# Nanobody design against a bacterial bAvd-like domain-containing protein

The target is a bAvd-like domain-containing protein from Bacteria, and the binder is a nanobody (VHH). All structures and outcomes on this page come from computation; nothing here has been measured in a laboratory.

Target sequence: MFYENMPLYLLLIEILKIEYTYIHNVQKEYKYSLGDEVICLTWNIIDLFIEAQTTNANTGEKKKIVTTIAQKLECLKLRIRFLTELKQLSLHQTTHINELVVGIGKMIGSWQKNV

Starting nanobody sequence: EVQLQASGGGFVQPGGSLRLSCAASGAIFRVILTGWFRQAPGKEREFVSAIISVVGDRHYYADSVKGRFTISRDNSKNTVYLQMNSLRAEDTATYYCAWLTLDSGNEAHLYWGQGTQVTVSS

A model of the two together, with the target as the first chain:
Amino acid sequence: MFYENMPLYLLLIEILKIEYTYIHNVQKEYKYSLGDEVICLTWNIIDLFIEAQTTNANTGEKKKIVTTIAQKLECLKLRIRFLTELKQLSLHQTTHINELVVGIGKMIGSWQKNV
Amino acid sequence: EVQLQASGGGFVQPGGSLRLSCAASGAIFRVILTGWFRQAPGKEREFVSAIISVVGDRHYYADSVKGRFTISRDNSKNTVYLQMNSLRAEDTATYYCAWLTLDSGNEAHLYWGQGTQVTVSS
């Protein structure tokens, strides 16, 4: 379980880099609202991941943090979908982000089951 | 179902080199991550190196191995390699490979190899 969290961290950093690259080209009307929310949600997930790494599993607090991460991932997915529907992300760009999101989701799901 | 076979471990003196291989068999549709992890007795499994392949290939290394280890992949053989140079006693561990893949239905899967022992000793 602990070793699975390191691939999760690498995937979170990778999706963050991709988001900064792709949001750069989003129209001004959406960039500083919806675009910023996408980046912010990803940073929030990273911060929660770091907090969970230092949280004792036997108090139930770690499980609550991991559940919050899963909830934030769903919020992120919705915002990415909306940017795509607004034609601010291409199909190719959306595919790349979604491949990472699905991999991240697998890692979080496994973590939830074992925490 | 994907199966991973890790090999290439052995005994080596400090300063020596080894090359680990991890061959994947089975139906592989899309690879997101291939990587190496290691576990010494009494310690937790730790990250060593990985390739993430969503937008091109990005190579990652733990700080303790940067400049000494090189990860590479041969897609024609579905094999990932870890070239380990300038080996040290603290590199002694069982090395495990991992593959994170997508199937044709876009579901993610994480596979682990059985491990190969690396021992660095005089």

Residue numbers run sequentially along each chain as shown, so they differ from the usual antibody numbering schemes.

## The site

The nanobody is modelled against a helical surface of the target. Much of that surface is greasy: Met6, Pro7, Leu10, Leu11, Leu100, Val102 and Met107 all lie in it, with Gly103 offering a spot that has no side chain. Charged residues are scattered among them, notably Glu14, Lys17, Glu99 and Lys106.

In the starting design, all three CDR loops take part. In CDR1, Arg30 forms a salt bridge with target Glu99, and Ile32 touches the same residue. In CDR2, Ile52 sits against Leu10, Leu11 and Glu14, Val54 and Val55 share His96, and Arg58 pairs with Glu14. In CDR3, Leu100, Leu102, Ala108 and Leu110 cover the stretch from Glu99 to Met107. The framework residues Phe37, Phe47 and Tyr60 add contacts around Met6, Pro7, Leu10 and Glu14.

Each variant below is compared with the parent, meaning the best design so far. The first parent is the starting design.

## 1. Val54 to Phe

Val54 lies in CDR2, where its small greasy side chain rests against His96 and Leu100 of the target. This mutation puts a much larger aromatic ring in its place.

The variant is predicted to diminish binding, so the parent stays unchanged. Phe54 keeps both of the old neighbours and also reaches Ile18, while Leu100 and Leu110 of the nanobody each pick up contact with target Lys106. More contact does not mean a better prediction here; the ring may simply be too bulky for the space valine fills.

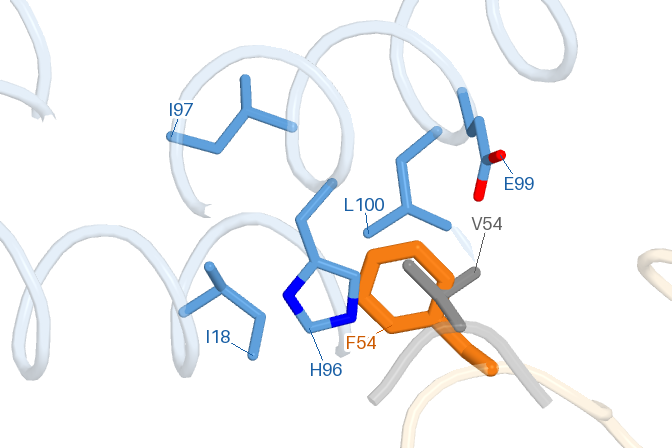
Close-up of Val54 to Phe, with the old side chain in gray, the new one in orange and target residues Ile18, His96, Ile97, Glu99 and Leu100 in blue. The close-ups each come from a single predicted structure, whose polar contacts are dashed; the description keeps to bonds found in a majority of the models.

## 2. Val54 to Asp

The same CDR2 position now receives a short, negatively charged side chain in place of the valine that touches His96 and Leu100.

Predicted binding drops by a large margin, and the parent is kept. Asp54 sits beside Glu14 of the target, another negative charge, and no longer meets His96 or Leu100. Elsewhere, Glu46 of the nanobody gains a contact with target Tyr3. Repulsion between like charges, together with the lost greasy contact, probably accounts for the result.

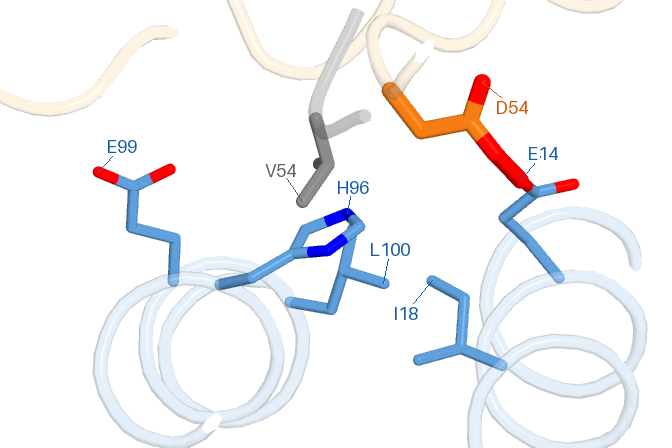
Close-up of Val54 to Asp, with target residues Glu14, Ile18, His96, Glu99 and Leu100 drawn.

## 3. Val54 to Ile

This mutation keeps position 54 greasy and makes it only slightly larger than the valine lying against His96 and Leu100.

The variant is predicted to diminish binding, and the parent carries on as before. Ile54 still touches Leu100 but loses His96. As with phenylalanine, a side chain larger than valine seems to fit this spot less well, though that is an inference from the modelled contacts.

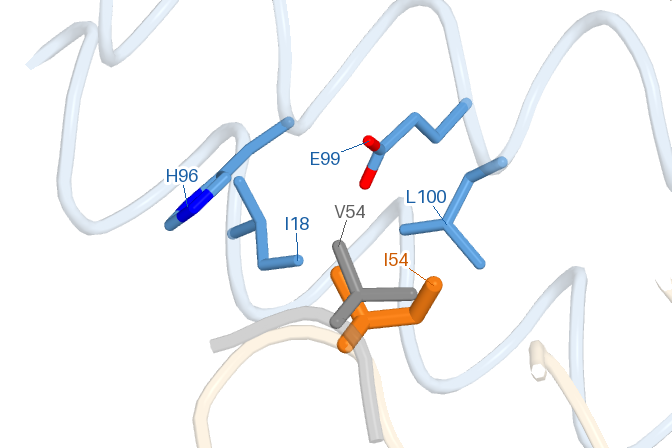
Close-up of Val54 to Ile, with target residues Ile18, His96, Glu99 and Leu100 drawn.

## 4. Leu100 to Glu

Leu100 of the nanobody, in CDR3, nestles against Gly103 and Met107 of the target. The mutation replaces it with a charged side chain of roughly similar length.

This is predicted to diminish binding severely, and the parent is retained. The model finds no trustworthy placement for the complex, so there are no new contacts to interpret. A likely reason is that glutamate, which prefers water, is a poor substitute for leucine against a greasy patch.

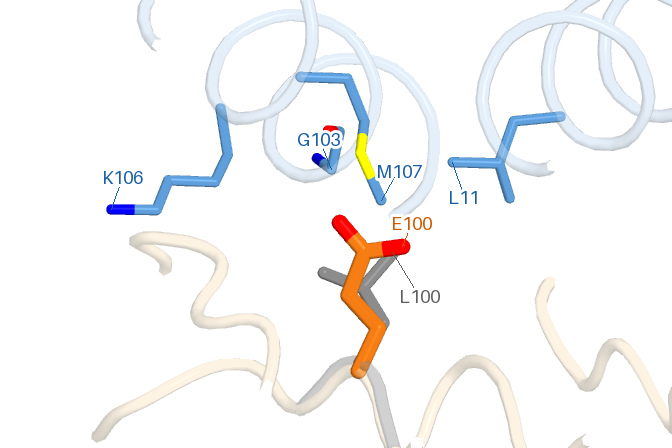
Close-up of Leu100 to Glu, with the variant laid onto the earlier design's pose and target residues Leu11, Gly103, Lys106 and Met107 drawn.

## 5. His109 to Leu

His109 sits in CDR3 at the fringe of the interface, making only marginal contact with target Lys106. Leucine removes the polar ring and offers a purely greasy side chain.

Predicted binding is about the same, and the parent is not replaced. Leu109 has the same faint contact with Lys106 that histidine had. With so little touching the target either way, a small effect is unsurprising.

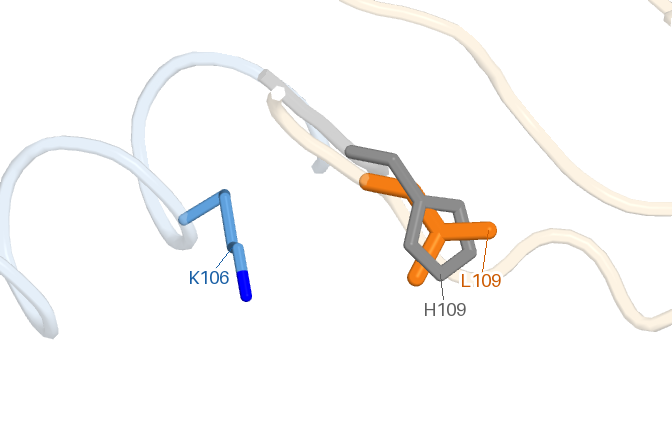
Close-up of His109 to Leu, with target residue Lys106 drawn.

## 6. Leu102 to Lys

Leu102, also in CDR3, rests against Glu99 and Val102 of the target. Lysine brings a long side chain with a positive charge, which could in principle appeal to Glu99.

The variant is nonetheless predicted to bind far less well, and the parent remains in place. No reliable arrangement of the two proteins emerges. The probable cost is putting a charge where leucine's greasy side chain meets Val102; any attraction to Glu99 does not make up for it in the prediction.

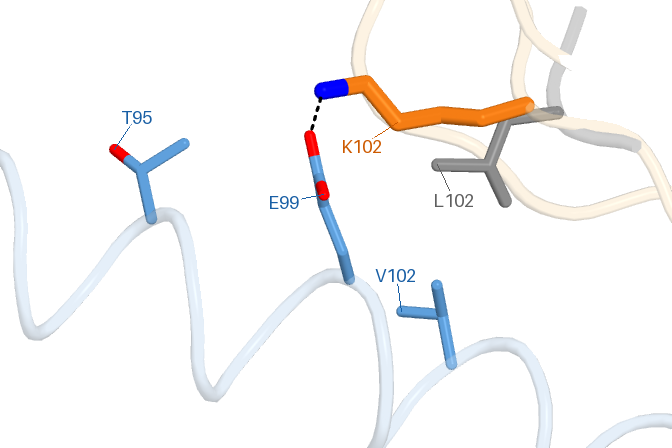
Close-up of Leu102 to Lys, with target residues Thr95, Glu99 and Val102 drawn.

## 7. Ala50 to Glu

Ala50 is a tiny CDR2 residue that only just reaches target Leu10. Glutamate is both much larger and negatively charged.

The mutation is predicted to diminish binding greatly, leaving the parent as it was. The modelled complex loses its dependable pose. Bulk and charge arriving next to greasy Leu10 offer a plausible explanation, but the variant cannot separate one from the other.

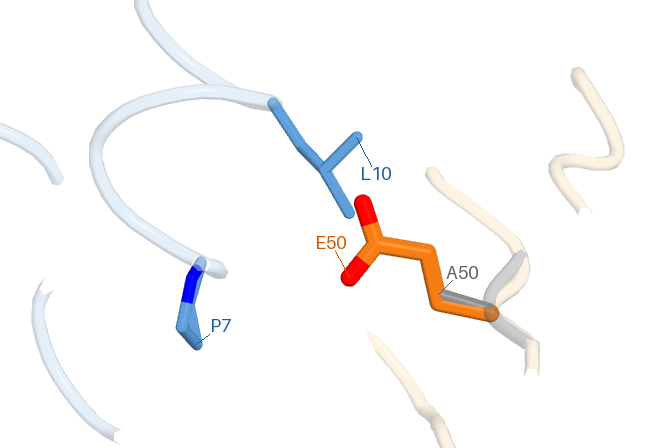
Close-up of Ala50 to Glu, with the variant laid onto the earlier design's pose and target residues Pro7 and Leu10 drawn.

## 8. Arg58 to Ser

Arg58, in CDR2, touches Glu14 of the target and forms a salt bridge with it, but also lies close to Lys17, which carries the same positive charge. Serine is short and uncharged, so the mutation gives up the salt bridge.

This variant is predicted to boost binding and becomes the new parent, with Ser58 carried forward. Ser58 makes a hydrogen bond to Glu14, so the link to that residue survives in a different form. Relief from the repulsion between Arg58 and Lys17 may be what tips the balance.

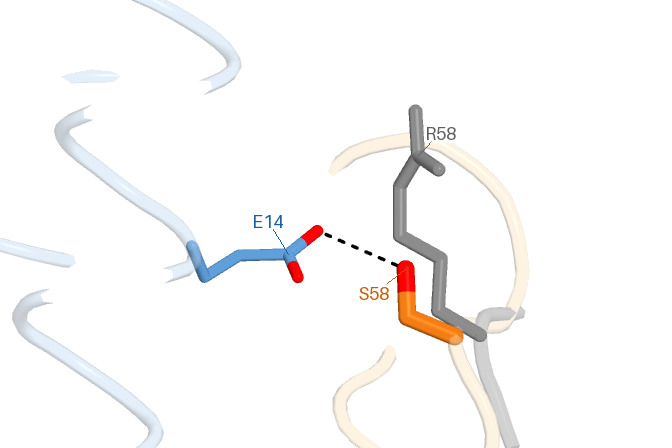
Close-up of Arg58 to Ser, with target residue Glu14 drawn.

## 9. Leu110 to Phe

Leu110 sits in CDR3 against target Met107. Phenylalanine keeps the position greasy while adding size and an aromatic ring.

On top of Ser58, the mutation is predicted to boost binding again, so the parent now carries both Ser58 and Phe110. The new ring holds on to Met107 and extends to Pro7. The larger greasy surface probably suits these two neighbours.

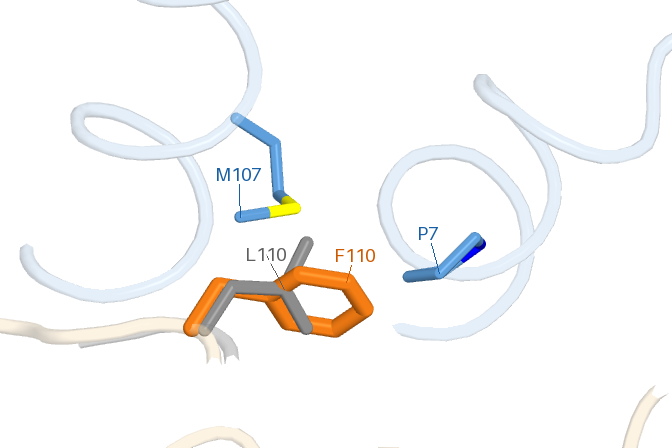
Close-up of Leu110 to Phe, with target residues Pro7 and Met107 drawn.

## 10. Asp57 to Glu

Asp57 is a CDR2 residue with no steady contact with the target. Glutamate keeps the negative charge and lengthens the side chain slightly.

The prediction is essentially level with the parent, which stays in place. Glu57 finds no steady partner on the target either, in keeping with a position that lies outside the contact area.

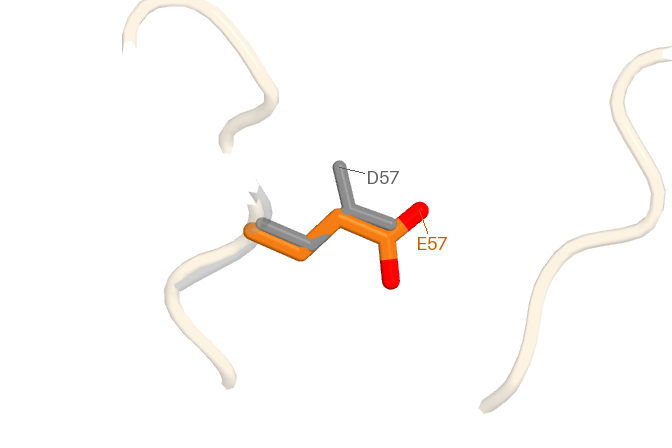
Close-up of Asp57 to Glu, where no target residue is close enough to be drawn.

## 11. Ile52 to Arg

Ile52 lies in CDR2 against Leu10, Leu11 and Glu14 of the target. Arginine is longer and positively charged, so it might be imagined pairing with Glu14.

Instead, it is predicted to diminish binding by a wide margin, and the parent is kept. The model does not settle on a convincing complex. Placing a charged side chain against the two leucines is the likely problem.

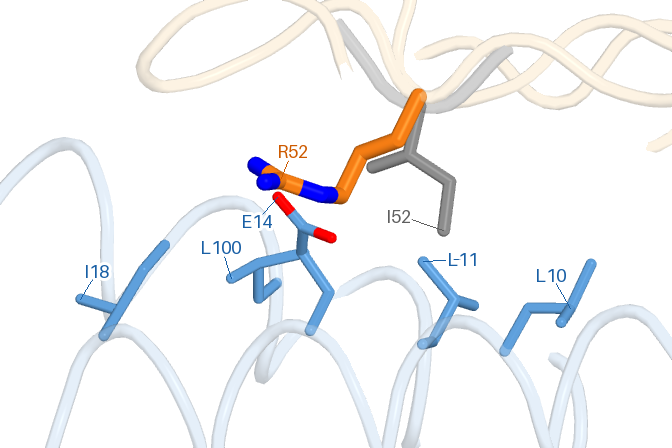
Close-up of Ile52 to Arg, with the variant laid onto the earlier design's pose and target residues Leu10, Leu11, Glu14, Ile18 and Leu100 drawn.

## 12. Glu107 to Pro

Glu107 belongs to CDR3 but has no steady contact with the target. Proline removes its charge and, because its ring closes back onto the backbone, limits the shapes the loop can take.

Predicted binding falls sharply, and the parent is unchanged. Pro107 makes slight contact with Lys106, while Leu100 of the nanobody loses its contact with Gly103. The stiffer backbone may disturb the loop and so affect a neighbour that does meet the target.

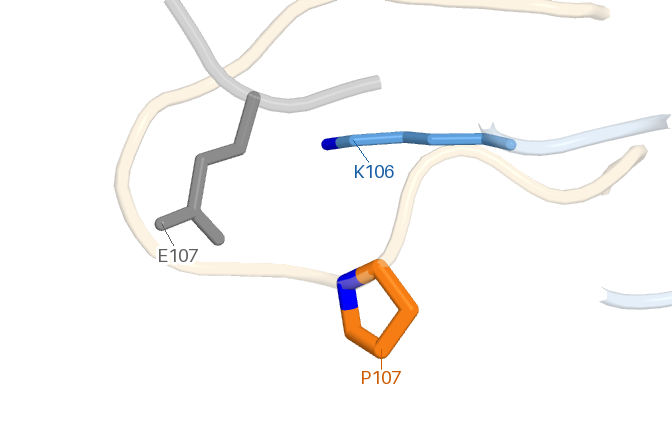
Close-up of Glu107 to Pro, with the old binder laid onto the new pose and target residue Lys106 drawn.

## 13. Leu100 to Gln

In the current parent, Leu100 of the nanobody touches Leu11 and Gly103 of the target. Glutamine is polar like the glutamate of variant 4, but has no charge.

The variant is predicted to bind much more weakly, and the parent holds its place. Again, no pose can be trusted. Since an uncharged polar side chain also fares badly, polarity itself seems unwelcome here, not just negative charge.

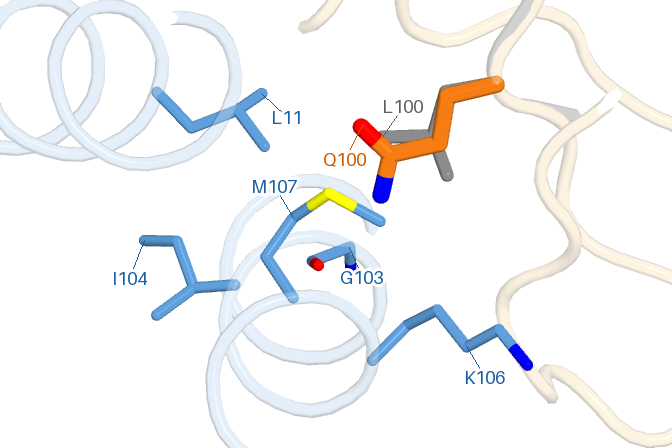
Close-up of Leu100 to Gln, with the variant laid onto the earlier design's pose and target residues Leu11, Gly103, Ile104, Lys106 and Met107 drawn.

## 14. Arg30 to Thr

Arg30, in CDR1, contacts Glu99 of the target and forms a salt bridge with it. Threonine is shorter and has no charge.

This mutation is predicted to diminish binding strongly, so the parent stands. The complex is left without a well-defined pose. Losing the positive charge that pairs with Glu99 is the most straightforward explanation.

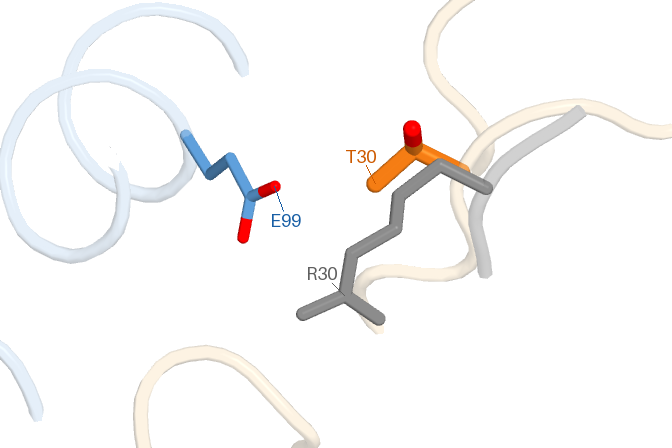
Close-up of Arg30 to Thr, with the variant laid onto the earlier design's pose and target residue Glu99 drawn.

## 15. Ala108 to Ser

Ala108 is a small CDR3 residue placed against Val102 and Lys106 of the target. Serine is nearly the same size but adds a polar hydroxyl group.

Despite the modest change, predicted binding is far lower, and the parent is retained. The model offers no dependable placement. The added polarity beside Val102 may count against serine, but the contacts do not explain why the drop is so large.

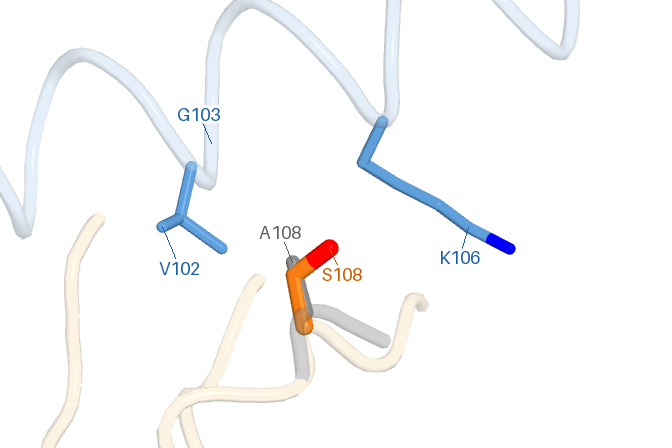
Close-up of Ala108 to Ser, with the variant laid onto the earlier design's pose and target residues Val102, Gly103 and Lys106 drawn.

## 16. Leu33 to Arg

Leu33, in CDR1, lies against target Pro7. Arginine swaps this compact greasy side chain for a long, positively charged one.

The result is a large predicted loss of binding, with the parent left as it is. No credible pose comes out of the modelling. A bulky charge is probably a poor match for the greasy surroundings of Pro7.

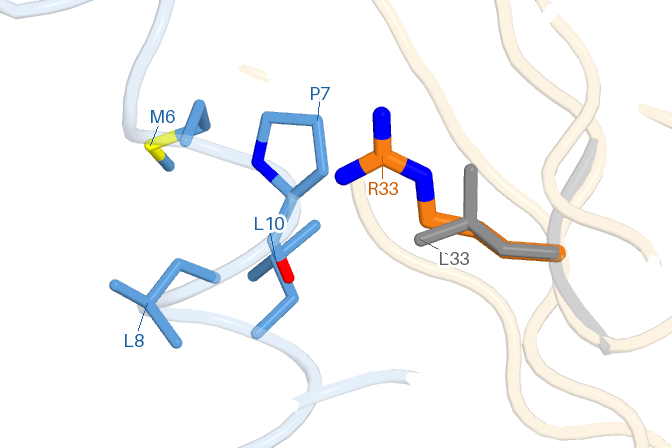
Close-up of Leu33 to Arg, with the variant laid onto the earlier design's pose and target residues Met6, Pro7, Leu8 and Leu10 drawn.

## 17. Leu102 to Lys

This is the mutation from variant 6, now made in a parent with Ser58 and Phe110. Leu102 of the nanobody still touches Glu99 and Val102 of the target.

The mutation is again predicted to diminish binding heavily, and the parent does not change. As before, the modelled complex has no reliable pose. The same inference holds in the new background: a charged side chain does not replace leucine beside Val102.

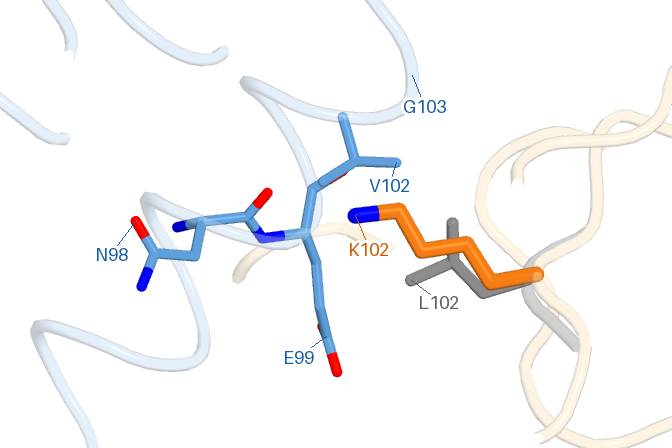
Close-up of Leu102 to Lys in the later parent, with the variant laid onto the earlier design's pose and target residues Asn98, Glu99, Val102 and Gly103 drawn.

## 18. Ile32 to His

Ile32, in CDR1, makes only light contact with Leu11 and Glu99 of the target in this parent. Histidine exchanges its greasy branched side chain for a polar ring.

The variant is predicted to be far worse at binding, and the parent goes forward untouched. The placement of the complex becomes uncertain. Such light contacts do not explain so large an effect.

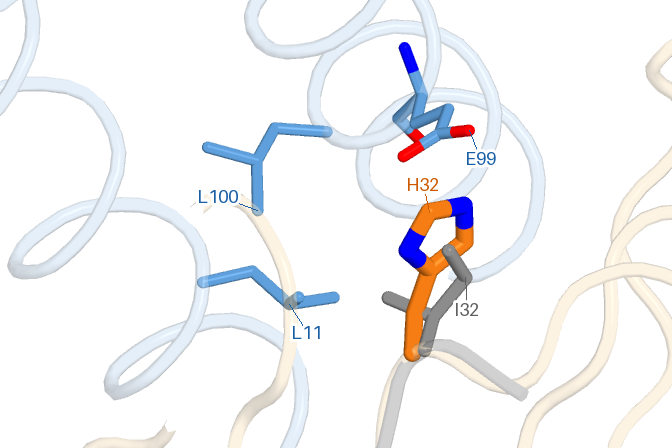
Close-up of Ile32 to His, with the variant laid onto the earlier design's pose and target residues Leu11, Glu99 and Leu100 drawn.

## 19. Ile32 to Val

Valine at the same position is a gentler change: it stays greasy and branched, and is only slightly smaller than the isoleucine that grazes Leu11 and Glu99.

Even so, the predicted loss of binding is large, and the parent is kept. The model again gives no pose worth reading. Position 32 looks sensitive to the exact side chain, but the contacts leave the reason open.

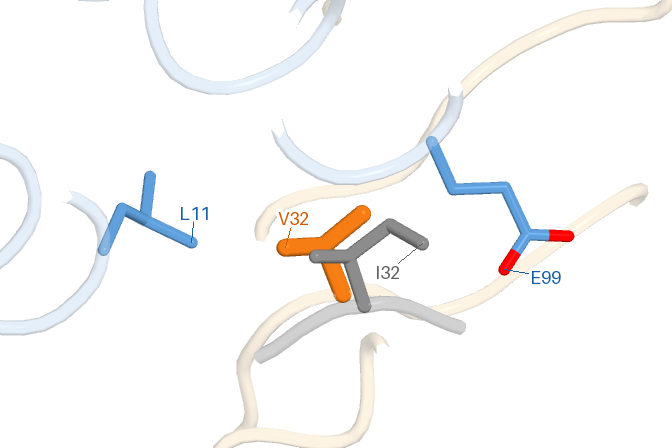
Close-up of Ile32 to Val, with the variant laid onto the earlier design's pose and target residues Leu11 and Glu99 drawn.

## The best design

The overall best is the parent with Arg58 to Ser and Leu110 to Phe. It is predicted to bind far better than the starting design, and its modelled interface is confident.

Final nanobody sequence: EVQLQASGGGFVQPGGSLRLSCAASGAIFRVILTGWFRQAPGKEREFVSAIISVVGDSHYYADSVKGRFTISRDNSKNTVYLQMNSLRAEDTATYYCAWLTLDSGNEAHFYWGQGTQVTVSS

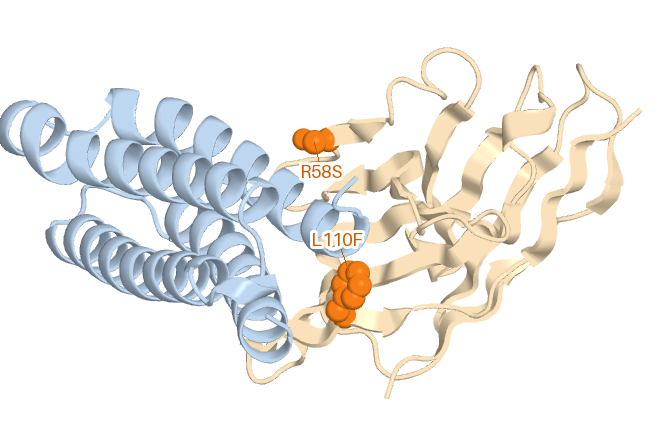
The whole final complex, with the target in pale blue, the binder in pale orange and the side chains that differ from the start as orange spheres.

## What this target wants from a binder

The predictions favor a mostly greasy nanobody surface with a few well-placed polar contacts. In CDR3, Leu100 and Leu102 should stay greasy: glutamate and glutamine fail at the first, lysine at the second. Position 110 favors a large aromatic side chain, with Phe110 meeting Pro7 and Met107 of the target. Ala108 is best left alone, since even serine is predicted to cost a great deal.

In CDR2, Ile52 should remain greasy against Leu10 and Leu11. Position 54 favors valine over isoleucine and phenylalanine, and aspartate is much worse. Ala50 does not tolerate glutamate, whether because of its size or its charge.

Polar contacts matter at the target's glutamates. Arg30 is favored opposite Glu99, where threonine cannot replace its charge. Near Glu14, however, a small serine at position 58 is preferred to arginine, perhaps because Lys17 is close by.

In CDR1, the predictions favor keeping Leu33 near Pro7 and Ile32 as it is, although the sensitivity of position 32 remains unexplained. Phe37, Phe47 and Tyr60 also contribute modelled contacts, but no variant tests them.

The main things to avoid are charged side chains against the greasy patch and proline at position 107, which may disturb CDR3 without being a major contact itself. Positions 57 and 109 look more permissive, though only one mutation is tried at each.